Side-chain swaps in a minibinder against a TIGR03086 family protein

The target is a TIGR03086 family metal-binding protein from Actinomycetes.

Target sequence: MNSTISSRYRRLSQQLSAAVDDLPTEAWNAPTPCEGWTVRDVLQHIVDTQRDFLGRHVDLEPATGEVRRDWENVRTLAQSVLADERGATSFEGFFGPTTIAEVVDRFYGMDLLVHRWDIARGAGTTAHQRLDDTDAAHYLEAARSHGDTLRMDGICGPEVPAPVDATTGERLLAFLGRDPRS

Starting binder sequence: SELEERIEKLQRMVNKNFGDDEDGREIRRLLREILKAIREADGGKFSDEDIEFILRNLKRVLDLMVKNFPSYFYEAVEFYHVVSKELERNRK

This is the structural model for those sequences.
Amino acid sequence: MNSTISSRYRRLSQQLSAAVDDLPTEAWNAPTPCEGWTVRDVLQHIVDTQRDFLGRHVDLEPATGEVRRDWENVRTLAQSVLADERGATSFEGFFGPTTIAEVVDRFYGMDLLVHRWDIARGAGTTAHQRLDDTDAAHYLEAARSHGDTLRMDGICGPEVPAPVDATTGERLLAFLGRDPRS
Amino acid sequence: SELEERIEKLQRMVNKNFGDDEDGREIRRLLREILKAIREADGGKFSDEDIEFILRNLKRVLDLMVKNFPSYFYEAVEFYHVVSKELERNRK
Repeated sequence: MNSTISSRYRRLSQQLSAAVDDLPTEAWNAPTPCEGWTVRDVLQHIVDTQRDFLGRHVDLEPATGEVRRDWENVRTLAQSVLADERGATSFEGFFGPTTIAEVVDRFYGMDLLVHRWDIARGAGTTAHQRLDDTDAAHYLEAARSHGDTLRMDGICGPEVPAPVDATTGERLLAFLGRDPRS
Repeated sequence: SELEERIEKLQRMVNKNFGDDEDGREIRRLLREILKAIREADGGKFSDEDIEFILRNLKRVLDLMVKNFPSYFYEAVEFYHVVSKELERNRK
């Protein structure tokens, strides 16, 4: 249906799964750049918010309570919904009619990209810390348009200076209050 | 007005997604109070007291919505910001 949105979600979700698959056992309890959140907590947040959103629109199997299994289940469901007619399902959003695909891409896609970095930093897994330039550019445009709003509830700290030779991914992270090279 | 339309759209979303439990009733009550304040503003301009009243009640609505559906968080933050800017543009 929305082939660009579906392809982006697939790529981002596959990258997150790869980062999770590479986690050493001890890393699950490591702190992350998200203050007060361990690696496990970050992944649980991703699972909970997508399950909450999708569950308003489609039937869900009960969560198993095991965060890695629940992540694989929710991303499989999300991918299935985005690949068929359900992605175009219209519903009332805060700003009027919208679709499942538009909401997933606008909000949950950015979570997949940025929180993969948070998980990889917490775990010390450098292979998973680079953000794709095209995906980062897509979300940086949106993030810049909402500047002060993104910082209201402490999800993002104050913007930090980007390195002079920053990649687009590093610029997105810095805009969201993360030091990409700390 | 633009503010009225935004609150009315939020009412429609609430009516479709929230039931008649305590939180749903409180959300609906607060949205009516917000709409009343917007509609009664003199010449479409808002005093400091009007703005404080509207934003306080809107924050309460949005907090209750996020309490019930955490996935509303991003939209709620964006909505609050948009309403706040529109109120500022129309300050007395």

Every structure and every effect on binding described here is predicted by computer, not measured.

The first design makes the swaps P70I+F73E in the binder's fourth helix, where P70 only grazes target D52 and F73 rests against target I155. It ranks higher than the start and becomes the working design. I70 lies against target T49 and D52 and makes a backbone hydrogen bond with D52, while E73 just reaches target H45 and I155. Binder E75 loses its hydrogen bond to the backbone of target F94. Isoleucine offers more nonpolar surface than proline and has a backbone NH, and glutamate may suit the neighborhood of a histidine, but this design alone cannot divide the credit.

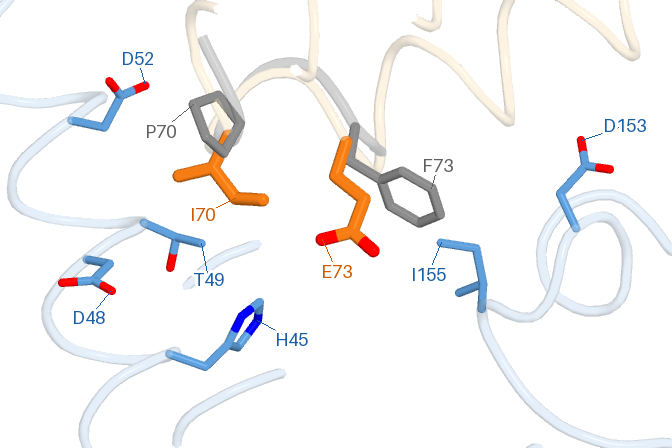
P70I+F73E, with old side chains in gray, new ones in orange, and target residues including H45, T49, D52 and I155 in blue. Throughout, dashed lines are the polar contacts of just the one model drawn; the discussion ignores those that don't recur across predictions.

Next is E78L, further along the same helix. Binder E78 forms a salt bridge with target R106, hydrogen-bonds to target H146 and touches target F95 and T149. Predicted affinity is higher, and the swap joins the working design. L78 keeps the contacts with target F95 and T149 and adds target F107. Elsewhere, binder K9 meets target E92 and binder V77 meets target D153. A leucine beside these aromatic rings probably gains more from burial than the glutamate gains from its polar bonds, since a charged group pays heavily for shedding water.

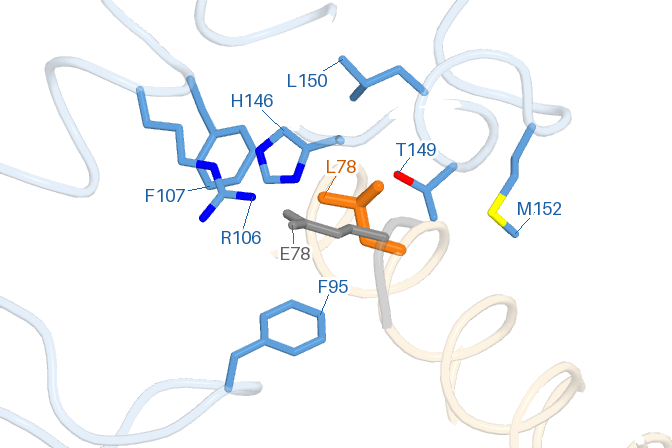
E78L among target residues including F95, R106, F107, H146 and T149.

A76I changes a fourth-helix alanine that is in only faint contact with target F94. The design ranks far lower, so A76 stays. No reliable placement of the binder is predicted, which leaves no new contacts to inspect. One plausible reading is that space here is tight, and a bulky, branched side chain crowds either the target's ring or the binder's own helices.

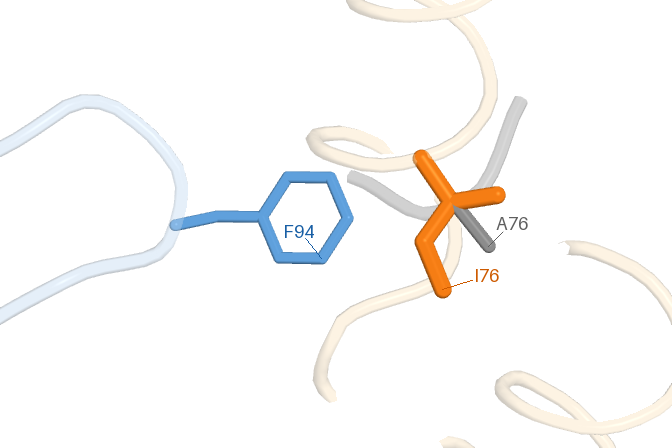
A76I beside target F94.

In S71D+V77K, the binder serine being replaced hydrogen-bonds to target D52 and R56, makes backbone hydrogen bonds with target D52 and Y108, and sits against target T49 and F53. Binder V77 leans on target D153 and I155. Predicted affinity is far lower, and neither swap is kept. The predicted complex is too uncertain to read. An aspartate at 71 would put negative charge right beside target D52, which is a likely cost, though the lysine could also be responsible.

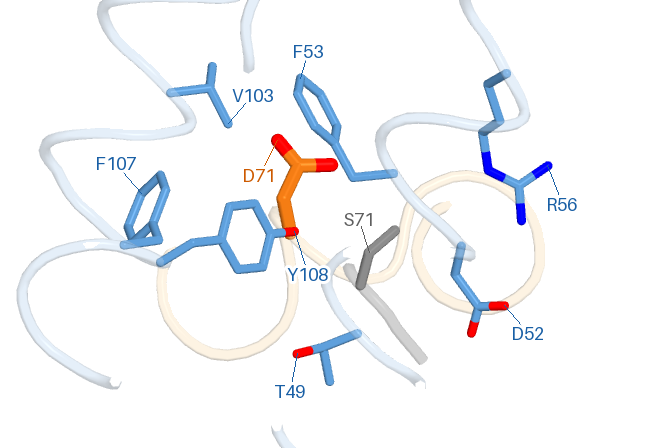
S71D with target residues including D52, F53, R56 and Y108.

K9I moves to the binder's first helix, where K9 lies along target E92. This design ranks higher and takes over as the working design. I9 still touches target E92 and also reaches target F94, and binder R12 now forms a salt bridge with target E92. The isoleucine appears to add nonpolar cover for the phenylalanine ring, while the arginine one helical turn away supplies a positive partner for the glutamate.

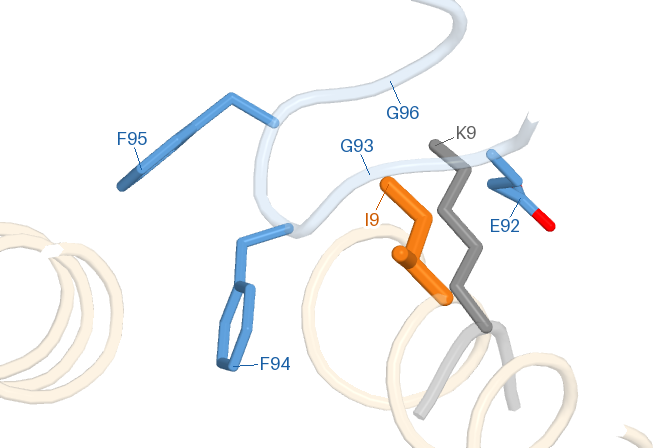
K9I next to the target stretch from E92 to G96.

E73K+L78K puts lysines at two fourth-helix positions. In the working design, E73 now hydrogen-bonds to target H45, and L78 nestles among target F95, F107, H146 and T149. The pair ranks far lower and is dropped. The binder finds no dependable position on the target. Lysine cannot accept a hydrogen bond as glutamate can, and at 78 it would bring a charge into an aromatic patch close to target R106, so either swap or both could explain the loss.

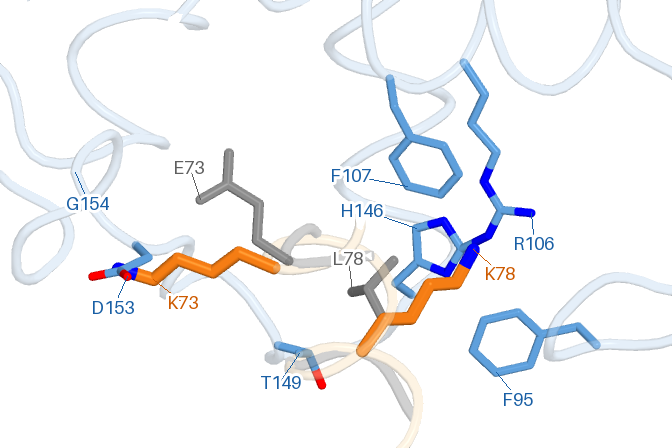
E73K+L78K laid onto the earlier design's pose, with target residues including F95, R106, F107, H146 and D153.

E73F, on its own, returns the starting phenylalanine in place of the binder glutamate that bonds to target H45. Predicted affinity comes out far lower, and the working design keeps E73. F73 makes no lasting contact with the target, although binder V77 picks up target M152. The likely cause is the trade of a hydrogen bond for a large ring with nothing to rest on. This suggests that the glutamate contributes to the gain from P70I+F73E, without settling what I70 adds.

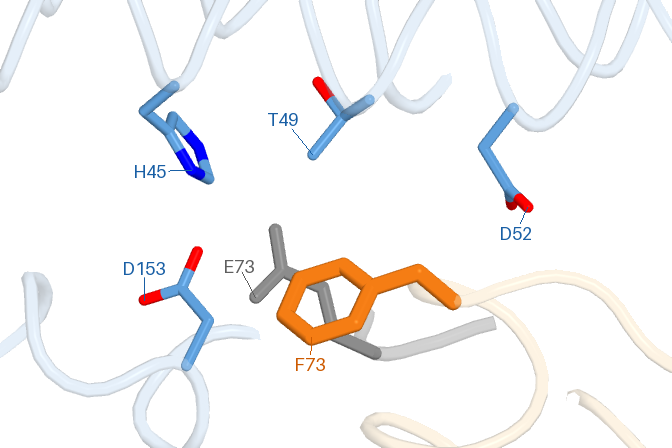
E73F with target H45, T49, D52 and D153.

The next design is S71E+E75L. Binder S71 holds its hydrogen bonds to target D52, R56 and Y108, and binder E75 lies against target F94 and F107. It ranks far lower than the working design, and both swaps are discarded. There is no trustworthy model of the complex. Both designs with an acid at 71 fare badly, which fits a snug polar site that rejects extra bulk or negative charge near target D52. Each carries a second swap, however, so position 71 cannot be singled out.

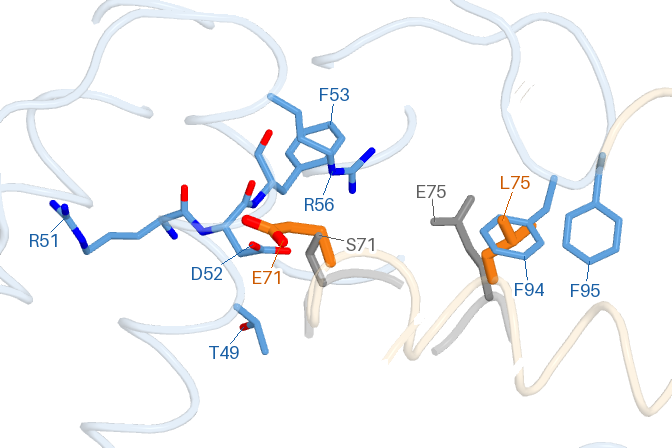
S71E+E75L laid onto the earlier design's pose, with target residues including D52, F53, R56, F94 and F95.

L78A+V82E alters two binder residues that share target F95. V82 touches only that ring, while L78 also contacts target F107, H146 and T149. Predicted affinity is lower, so L78 and V82 remain. A78 still reaches target F95 and H146 but loses F107 and T149. E82 stays against target F95, and binder V77 gains target T149. The alanine probably underfills the space, and the glutamate sets a charge against a nonpolar ring, but their separate costs are unknown.

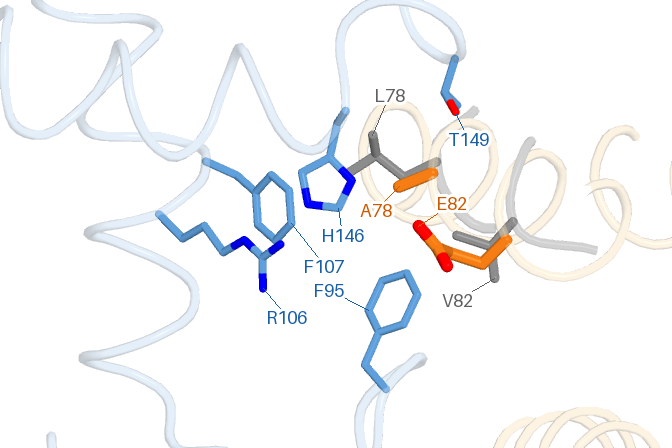
L78A+V82E with target F95, R106, F107, H146 and T149.

F69Y adds a hydroxyl to a ring in the binder loop just before the fourth helix, where F69 rests on target D52 and R56. The ranking is essentially unchanged, and F69 is retained. Y69 touches the same target residues and makes no new hydrogen bond to them. The ring common to both side chains seems to provide what this position contributes.

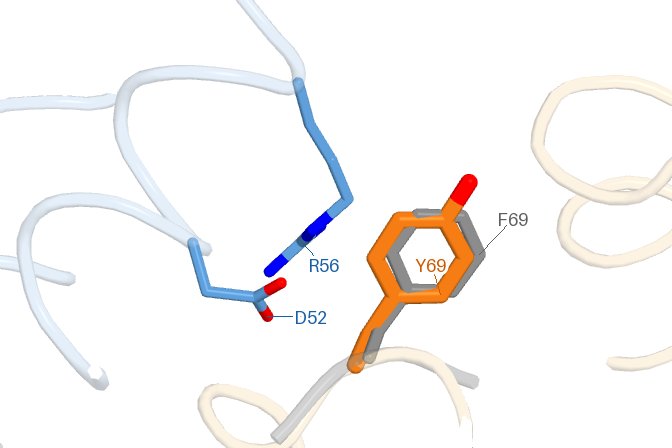
F69Y beside target D52 and R56.

With F79I, the residue replaced is a fourth-helix phenylalanine in contact with both F94 and F95 of the target. Predicted affinity is far lower, and the swap is set aside. I79 touches target F94 but not F95. Binder M65 and Y72 lose target F94, binder F69 loses target R56, and binder R6 and V82 come into contact with target F94. Such widespread change suggests that the large ring helps seat this target loop, and that a shorter branched side chain cannot stand in for it just by being hydrophobic.

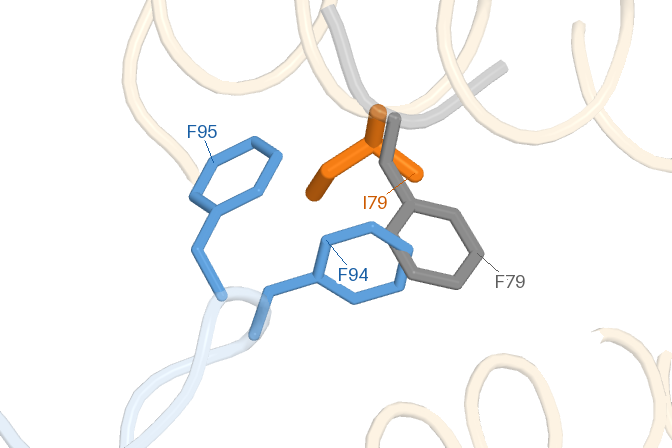
F79I with target F94 and F95.

L10S replaces a leucine in the binder's first helix that presses against target F94. The design ranks far lower, leaving L10 in place. S10 hardly reaches the ring. Binder L62 now touches target F94, binder Y72 hydrogen-bonds to target R56, and binder E73 ends up near the like charge of target D111. A small polar side chain probably removes part of the nonpolar wall around target F94, and it may also loosen the binder's own core.

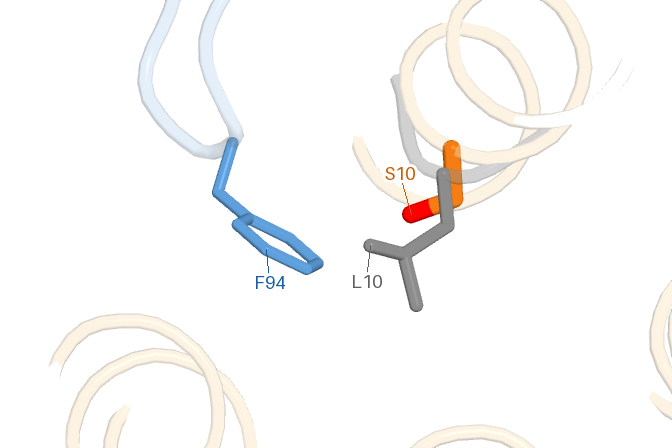
L10S beside target F94.

D50E+A76S pairs a swap in the binder's third helix, where D50 has no consistent target contact, with one at A76, which just brushes target F94. Predicted affinity is about the same, and neither swap is carried forward. E50 likewise finds no regular partner on the target, and S76 skims the ring much as alanine does. Taken with A76I, this suggests that size matters more than polarity at position 76.

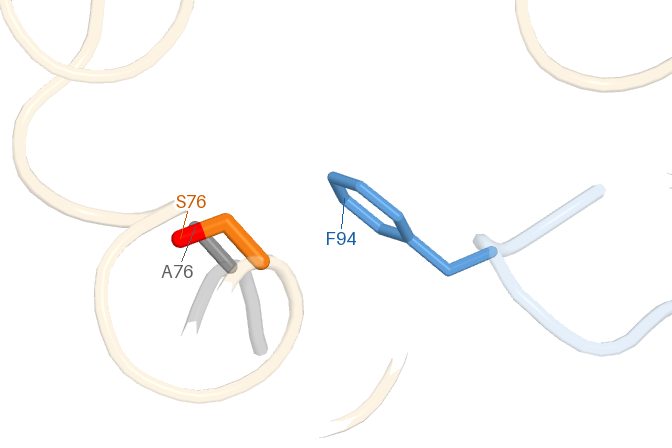
A76S beside target F94.

Y72P+E73F changes neighbors near the start of the binder's fourth helix. Y72 spans target R56 and F94, and E73 has its hydrogen bond to target H45. This design ranks far lower and is not kept. The prediction does not settle on a credible binding arrangement. Proline removes the aromatic ring and may distort the helix, but E73F alone already causes a large drop, so the result says little about Y72 itself.

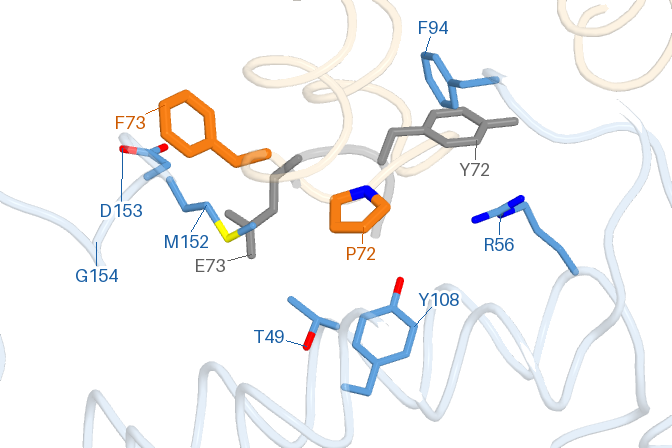
Y72P+E73F laid onto the earlier design's pose, with target residues including T49, R56, F94, Y108 and D153.

Y74Q+H81G also falls in the fourth helix. Binder Y74 lies against target F107, D111 and I155 and hydrogen-bonds to D111, while binder H81 touches and hydrogen-bonds to target T149. Predicted affinity is higher, and both swaps enter the working design. Q74 keeps the bond to target D111 and the contact with target F107, and adds a hydrogen bond to the F107 backbone. G81 only grazes target D153, and binder L78 gains target L150. The slimmer glutamine may match the polar groups here better, and removing the histidine may let the helix settle differently, but neither swap is tested alone.

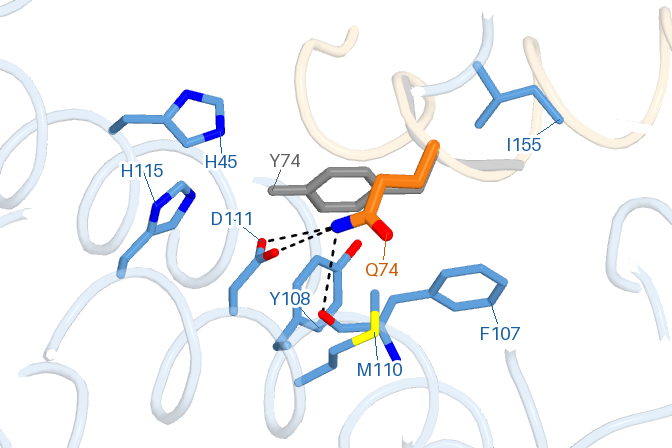
Y74Q among target residues including F107, Y108, D111 and I155.

That last working design, K9I+P70I+F73E+Y74Q+E78L+H81G relative to the start, is the best overall. It ranks far higher than the starting binder, and its interface is predicted with confidence.

Final binder sequence: SELEERIEILQRMVNKNFGDDEDGREIRRLLREILKAIREADGGKFSDEDIEFILRNLKRVLDLMVKNFISYEQEAVLFYGVVSKELERNRK

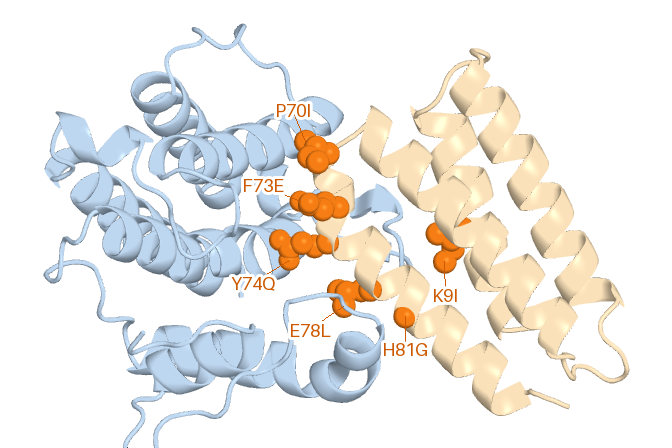
The whole final complex, with the target in pale blue, the binder in pale orange, and side chains that differ from the start as orange spheres.

Against this target, the predictions favor a binder that surrounds target F94, F95 and F107 with nonpolar side chains. Binder I9, L10, M13, M65, Y72 and F79 gather around target F94, while binder L78, F79 and V82 cover target F95. Single swaps support isoleucine over lysine at 9, leucine over serine at 10, leucine over glutamate at 78, even at the price of a salt bridge, and phenylalanine over isoleucine at 79. Binder position 76 does best when small, as alanine or serine.

Beside that patch, the predictions favor well-matched polar groups on the binder: glutamate at 73 for target H45, serine at 71 for target D52 and R56, glutamine at 74 for target D111 and the F107 backbone, and arginine at 12 for target E92. Of these, only position 73 is tested alone. Either phenylalanine or tyrosine serves at binder position 69, and I70 and G81 are supported only as members of pairs. The changes to avoid are bulk at 76, phenylalanine at 73, a small polar residue at 10 and loss of the ring at 79. Paired swaps also caution against an acid at 71 and against lysine or alanine at 78.